A binder for the DUF465 domain-containing protein from Rhodobacterales faces a chemically mixed site. Along the target's helices, leucines, valines and alanines lie among charged and polar side chains, so the binder must cover oily surface while leaving the neighbouring charges with a partner or with water.

Target sequence: MLVDDKKRKMDRTAVLQVELATMRQQHRDLDMAIDAIHETANPDMLTLQRLKRQKLAIKDEISRLEDEITPDIIA

Starting design, a 72-residue minibinder with two helices joined by a loop: SLEEIEEFFRRLFRRFTRRFSELEEIAADLDESQARILYRILNRSRRAFMRRFREFIERYLEEEEEEEEEES

Backbone model:
């Protein structure tokens, strides 16, 4: 029982770390895309704002995942 | 267990695919040159996700084999 609980806890942490790495990659890639589009001759500023909202949503999910892996200390 | 890992990755893949569809909808409002920038980076992201998923499954199966050898 204790051995099974330990393995199950490690498996869950490992898969959450894959998800976190994936989300961090997406955030970084979207940030690069926003910067590259902003540097074009006539950037679509309304659409850039929509992309920035997506980037913020990813950052919020990253924060939730970070809390799940390393739970907050009270305070 | 392998079933729990599969279910987790199925949910992660579904979430990842939904994010891509939302970004593709935004790309449809960009001109061709700006959309191309976004699509190029999104395709790189998709390939990196699939590589990371495959590497994790291979490592997980390798660890399962090692545990069986130690128990026998």
């Amino acid at each position: 029982m204790l051995v099974d609980d330990k393995k199950r806890k490690m498996d869950r942490t490992a898969v959450l770390q894959v998800e976190l790495a994936t989300m961090r990659q997406q955030h970084r890639d979207l940030d690069m895309a926003i910067d590259a589009i902003h540097e074009t001759a006539n950037p679509d500023m309304l659409t850039l704002q929509r992309l920035k909202r997506q980037k913020l949503a990813i950052k919020d999910e990253i924060s939730r995942l970070e809390d799940e892996i390393t739970p907050d200390i009270i305070a | 267990s392998l079933e729990e890992i599969e279910e987790f990755f199925r949910r992660l893949f579904r979430r990842f695919t939904r994010r891509f569809s939302e970004l593709e909808e935004i790309a449809a409002d960009l001109d061709e040159s700006q959309a191309r920038i976004l699509y190029r980076i999104l395709n790189r992201s998709r390939r990196a996700f699939m590589r990371r998923f495959r590497e994790f499954i291979e490592r997980y199966l390798e660890e399962e084999e090692e545990e069986e050898e130690e128990e026998s």

All structures and binding changes here are computed predictions, not laboratory measurements. Each round alters the working design, the best so far, and its substitutions are carried forward only where stated.

## Round 1

Problem: Is F49->N + R52->W a predicted gain, loss or wash?

Solution: A large loss. On binder helix 2, N49 still meets target T22, though with a small polar amide in place of a ring. W52 keeps the arginine's contact with target A21 but loses V18. Poorer coverage of this nonpolar stretch may be responsible, but the two effects cannot be separated.

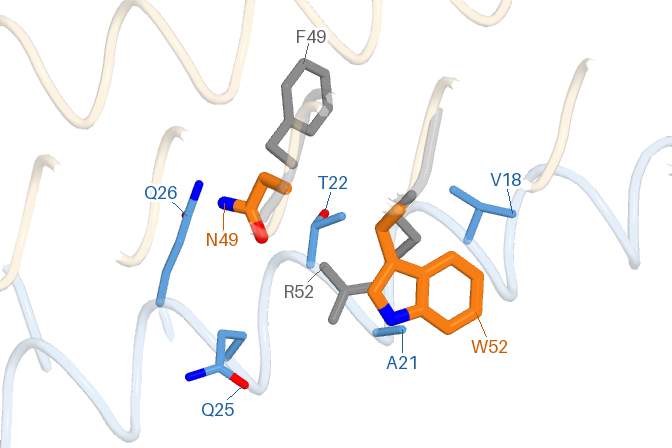
F49->N + R52->W near target V18, A21 and T22, with old side chains gray, new ones orange and target residues blue. Only one of the repeated predictions is pictured each time, with dashes for its possible hydrogen bonds; the text goes by what most predictions agree on, which may be fewer bonds.

## Round 2

Problem: If we swap in Y60->F, is the binder expected to hold the target any differently?

Solution: Not really. Binder Y60, on helix 2, only grazes target D11, and without its hydroxyl the ring has no lasting partner. Binder R52 also loses target V18, which suggests that neither contact matters much here.

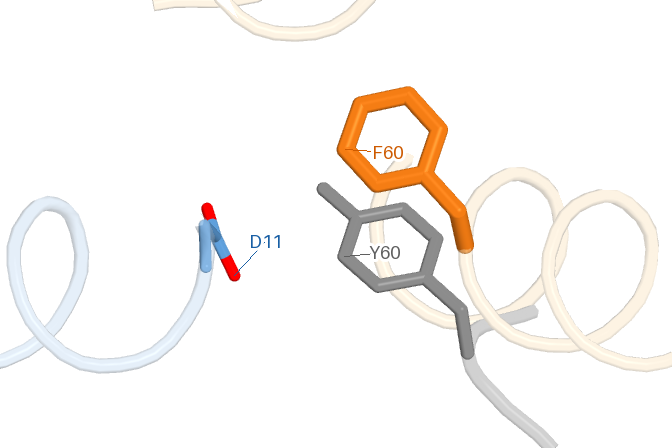
Y60->F beside target D11.

## Round 3

Problem: Would you classify L30->K + E67->Q as enhancing, reducing or neutral for predicted affinity?

Solution: Strongly reducing. In the working design, loop residue L30 rests against target T47, and E67 on helix 2 forms a salt bridge with target K7. The variant cannot be placed reliably, so its contacts are unknown. A charge in place of the loop's oily side chain is a plausible cause, though the salt bridge's acid is removed too.

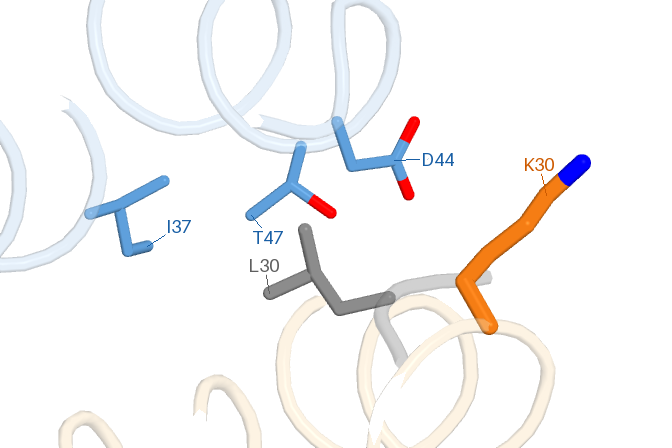
L30->K near target I37, D44 and T47.

## Round 4

Problem: Could S45->E boost predicted binding?

Solution: No, it likely reduces it. Binder S45, on helix 2, hydrogen-bonds to target D29. The longer glutamate reaches target Q25 and Q26 but puts its negative charge beside D29, while binder I41 loses target M32. Trading a hydrogen bond for repulsion probably outweighs the added contact.

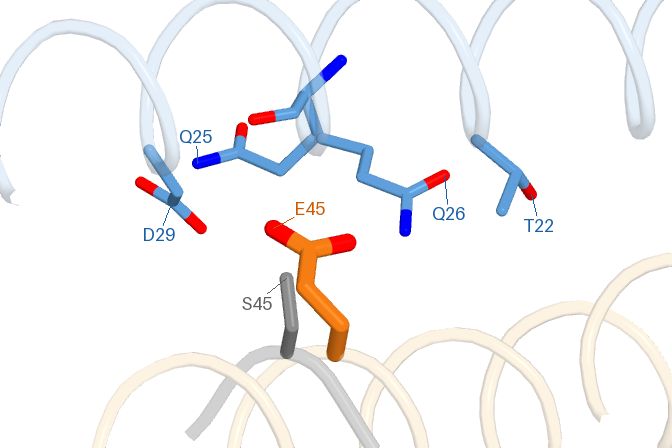
S45->E near target Q25, Q26 and D29.

## Round 5

Problem: A quick check on E22->D + F56->Y: predicted gain, loss or wash?

Solution: A loss. On binder helix 1, either acid at position 22 only brushes target Q54. On helix 2, Y56 keeps target A14 and V15 but loses V18, as does binder R52. Uncovering that valine may contribute, although neither substitution is tested alone.

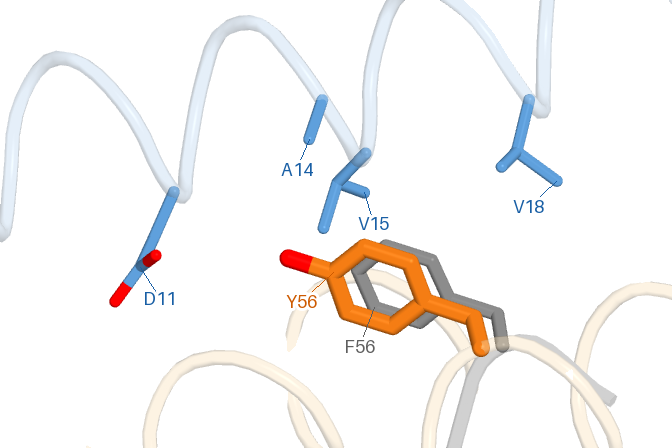
F56->Y near target A14, V15 and V18.

## Round 6

Problem: With L30->F, does the binder's modelled hold change?

Solution: Yes, it holds on better, and F30 joins the working design. The loop leucine touches only target T47, whereas phenylalanine also reaches target I37, D44, L48 and L51. The broad nonpolar ring appears to fill a largely hydrophobic pocket where the target's loop meets its helices.

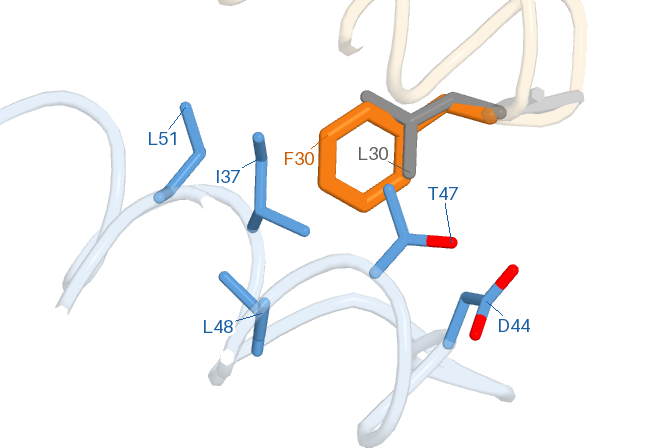
L30->F among target I37, D44, T47, L48 and L51.

## Round 7

Problem: Is I26->F + F56->E predicted to be affinity-enhancing, affinity-reducing or neutral?

Solution: Affinity-reducing. On binder helix 1, F26 meets target R50, L51 and Q54, just as isoleucine does. Binder E56 retains target V18 but gives up A14 and V15, a patch probably ill suited to a charge. Elsewhere, binder Y60 gains target D11, and binder R19 loses its hydrogen bond to target Q54. Either substitution could contribute.

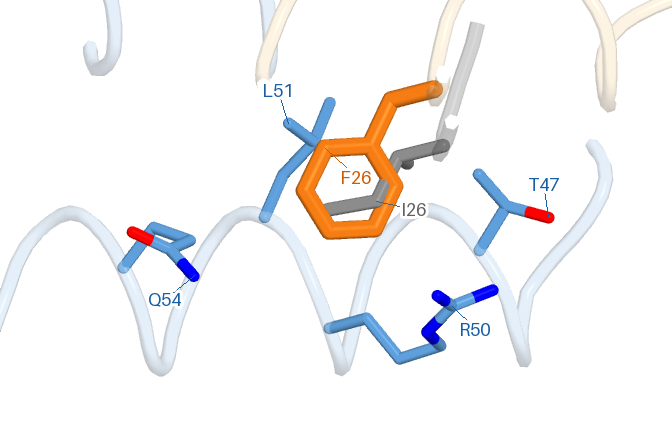
I26->F near target R50, L51 and Q54.

## Round 8

Problem: Could E22->W + R44->W strengthen predicted binding?

Solution: No, it likely stays level. Binder W22 settles against target Q54, which the glutamate only skims, and binder R19 shifts its hydrogen bond from there to target Q26. On helix 2, W44 loses the arginine's faint contact with target D29 and M32. The large rings seem to find little extra surface to cover.

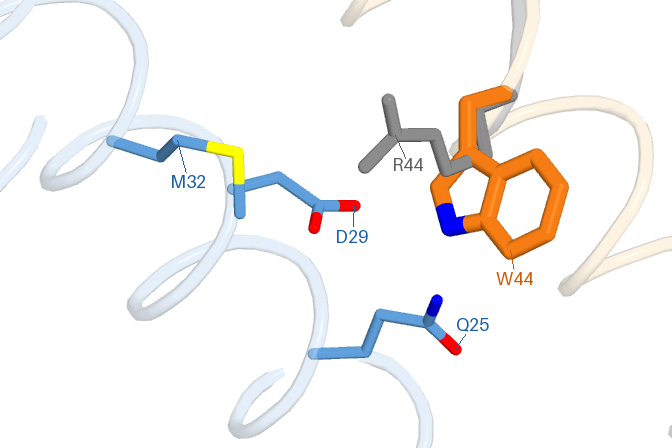
R44->W near target Q25, D29 and M32.

## Round 9

Problem: Gain, loss or wash: what is predicted for R15->P + L23->R?

Solution: A large loss. On the working design's helix 1, R15 pairs with target E19, and L23 lies against target L30 and Q54. No dependable bound arrangement emerges for the variant. Proline removes a charge and may disrupt the helix, while arginine brings charge to a partly oily contact. Either could explain the result.

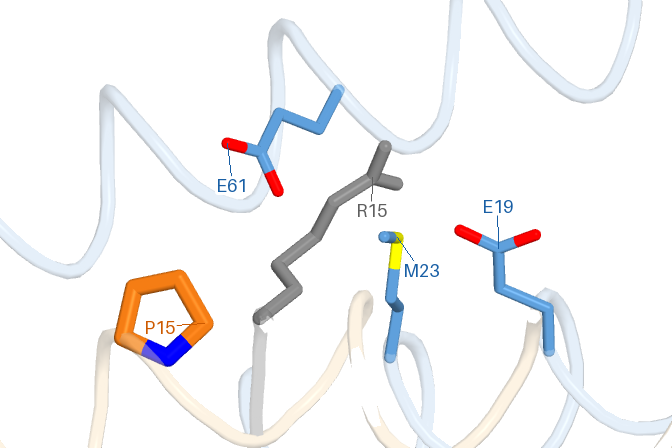
R15->P near target E19, M23 and E61, with the variant laid onto the earlier design's pose.

## Round 10

Problem: If we swap in S45->K + F56->L, does the predicted grip change?

Solution: Yes, it weakens greatly. Binder K45 replaces the hydrogen bond to target D29 with a salt bridge and touches Q25, while binder L56 keeps target V15 and V18 but loses A14. Binder R19, I41 and R52 lose target Q54, M32 and A21, respectively. These scattered losses may outweigh the new charge pair.

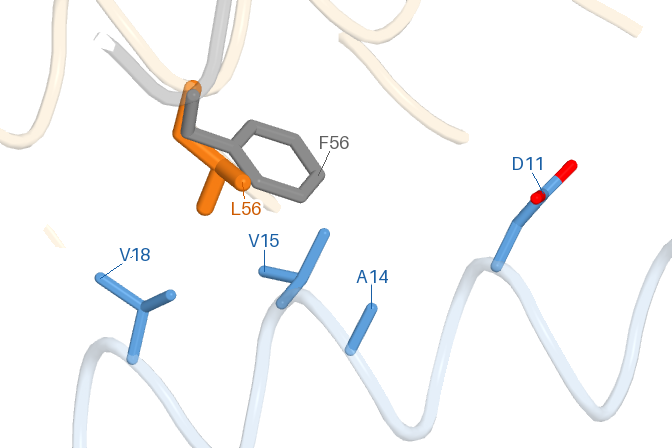
F56->L near target A14, V15 and V18.

## Round 11

Problem: Is F8->L + I41->Y enhancing, reducing or neutral for computed affinity?

Solution: Enhancing, and both enter the working design. On binder helix 1, L8 keeps target V15 and adds R12. On helix 2, Y41 covers target D29, M32 and A33, as isoleucine does. Salt bridges appear from binder E4 to target R8 and from binder R44 to target D29. Both helices may sit better, but neither substitution can claim the credit alone.

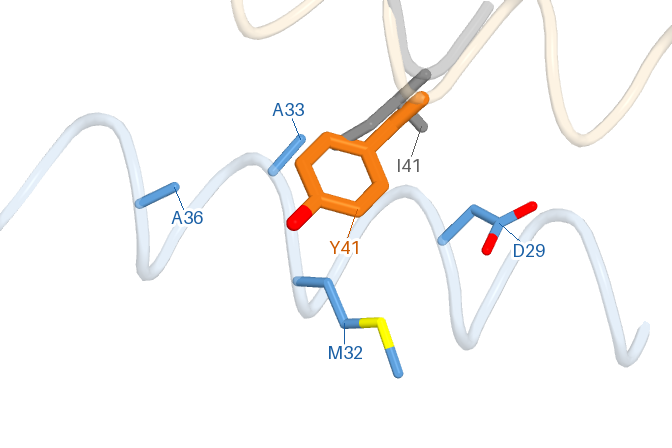
I41->Y near target D29, M32 and A33.

## Round 12

Problem: Could F16->Y + F56->Y raise predicted affinity?

Solution: No, it likely stays level. On binder helix 1, Y16 preserves the ring's contacts with target T22 and Q26. Binder Y56 keeps target V18 but loses A14 and V15, and binder S45 touches target D29 without its hydrogen bond. The contacts do not explain why Y56 is tolerated here when its round 5 pairing fares worse.

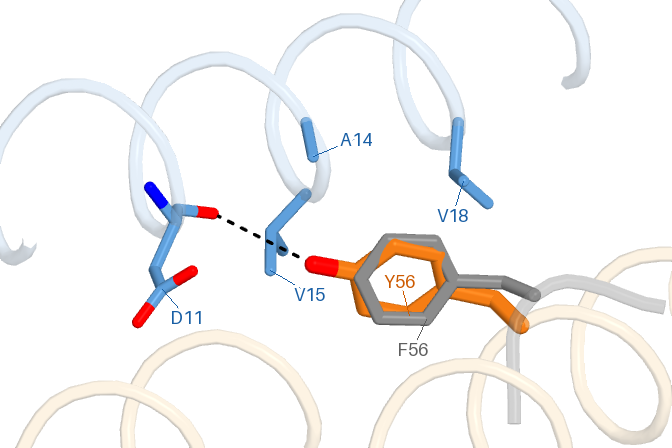
F56->Y beside target A14, V15 and V18.

## Round 13

Problem: A quick check on R15->M + F30->Y: computed gain, loss or wash?

Solution: A large loss. Binder M15 still touches target E19 but cannot form the arginine's salt bridge. Binder Y30 keeps most pocket contacts, exchanging packing against target L48 for a hydrogen bond to its backbone. Both the missing charge pair and a hydroxyl in oily surroundings may be costly.

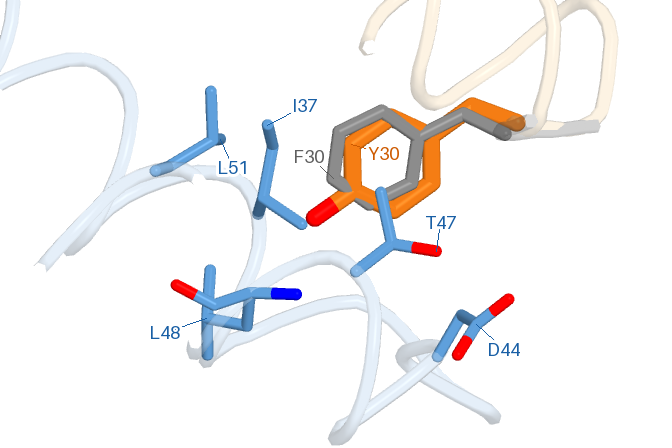
F30->Y among target I37, D44, T47, L48 and L51.

## Round 14

Problem: With F30->E + Y41->F, is the binder expected to hold on any differently?

Solution: Yes, it loses much of its hold. Binder E30 hydrogen-bonds to target T47 but abandons I37, L48 and L51 and sits near the like charge of D44. Binder Q34 also loses its hydrogen bond to that aspartate's backbone. Since binder F41 retains target D29, M32 and A33, the loop substitution is the likelier cause.

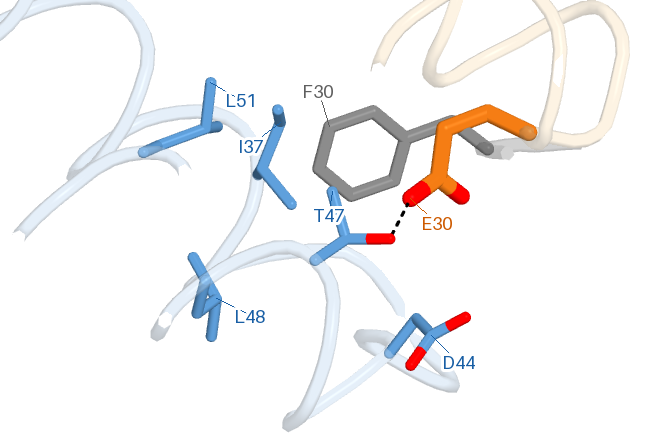
F30->E among target I37, D44, T47, L48 and L51.

## Round 15

Problem: How would you classify E67->K for predicted affinity: enhancing, reducing or neutral?

Solution: Neutral. Reversing this charge near the end of binder helix 2 removes the salt bridge to target K7 and leaves a glancing contact with target D4. Binder S45 gains a backbone hydrogen bond with target D29. The outlying salt bridge seems dispensable, perhaps because water competes for it.

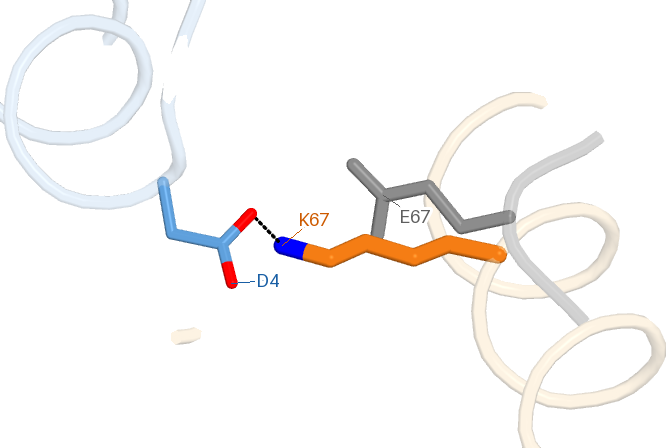
E67->K near target D4, with the old binder laid onto the new pose.

## Round 16

Problem: Could F16->Y + F30->Y boost modelled binding?

Solution: No, it likely reduces it. Binder Y16 keeps target T22 and Q26, while binder Y30 again trades packing against target L48 for a backbone hydrogen bond. Because Y16 is tolerated in round 12, suspicion falls on Y30, whose new bond may not repay the cost of stripping water from its hydroxyl.

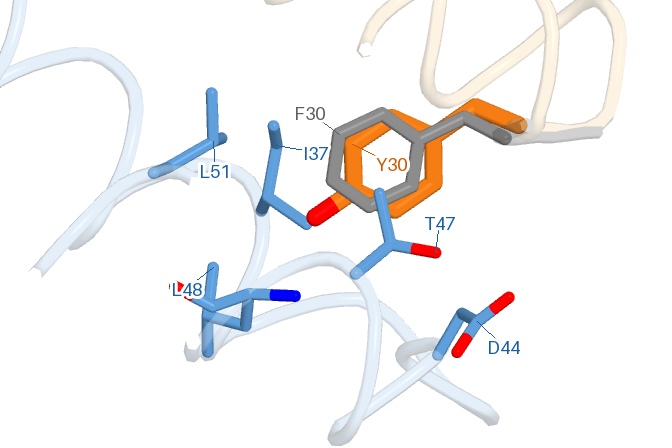
F30->Y near target I37, D44, T47, L48 and L51.

## Round 17

Problem: Is L38->T + Y41->V a predicted gain, loss or wash?

Solution: A loss. On binder helix 2, T38 still meets target L51, and V41 keeps target D29 and A33 while exchanging M32 for L30. Binder I37 gains target A33, but binder S45 loses its hydrogen bond to target D29. Both new side chains are smaller and beta-branched, so they may cover less surface and support the helix less well.

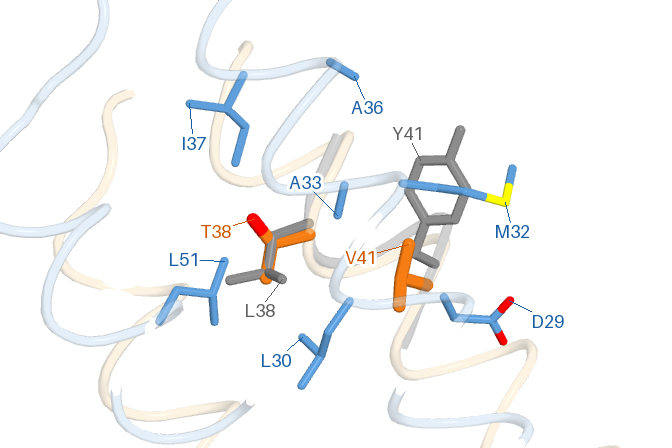
L38->T + Y41->V near target D29, L30, M32, A33 and L51.

## Round 18

Problem: If we swap in F9->I + S33->E, does the predicted hold change?

Solution: Yes, it improves, and both are kept. On binder helix 1, I9 retains target V15 but releases V18. On helix 2, E33 reaches target T40, where serine has no stable contact. Binder R11 gains salt bridges to target E19 and E68, binder I5 moves from target V15 to R12, and binder E4 loses its bridge to target R8. A resettling of helix 1 may help, though the separate contributions are unknown.

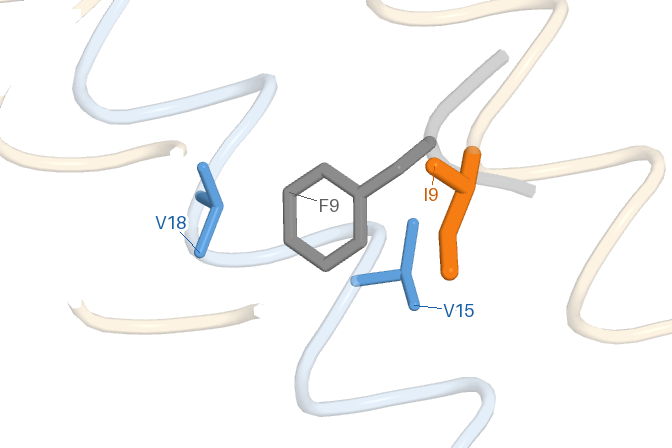
F9->I near target V15 and V18.

## What the predictions favor

The best design comes from round 18 and carries F8->L + F9->I + L30->F + S33->E + I41->Y. It is predicted to bind far better than the start, with a confidently modelled interface.

Final sequence: SLEEIEELIRRLFRRFTRRFSELEEIAADFDEEQARILYRYLNRSRRAFMRRFREFIERYLEEEEEEEEEES

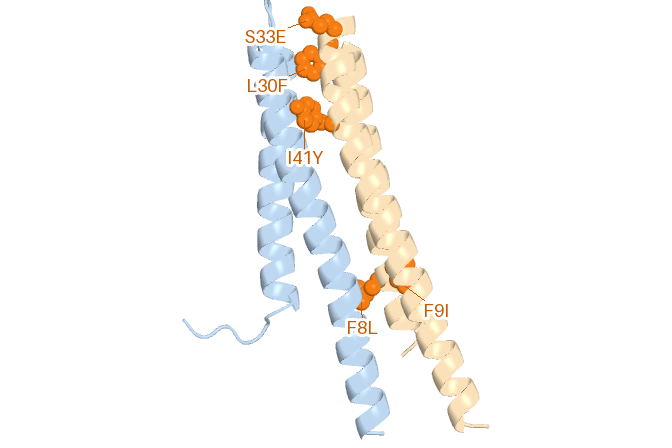
The final complex, with the target pale blue, the binder pale orange and side chains that differ from the start as orange spheres.

The clearest preference is phenylalanine at binder position 30, facing target I37, T47, L48 and L51. Every variant with lysine, glutamate or tyrosine there fares worse, although each carries a second substitution.

Along the binder's helices, the predictions favor aliphatic L8 and I9 near target V15, Y41 across target M32 and A33, and E33 beside target T40, all gained through paired substitutions. Nonpolar binder F16, L23, I26, L38 and F49 supply further packing, and an aromatic ring at position 56 appears to suit the patch around target V18.

The favored polar contacts are binder R11 and R15 against target E19, binder R19 against target E61, binder Q34 on the target loop's backbone, and binder R44 and a small S45 at target D29. The predictions argue against acids beside target D29 or D44 and, less certainly, against proline within helix 1 or smaller, more polar side chains at binder positions 38, 49 and 56.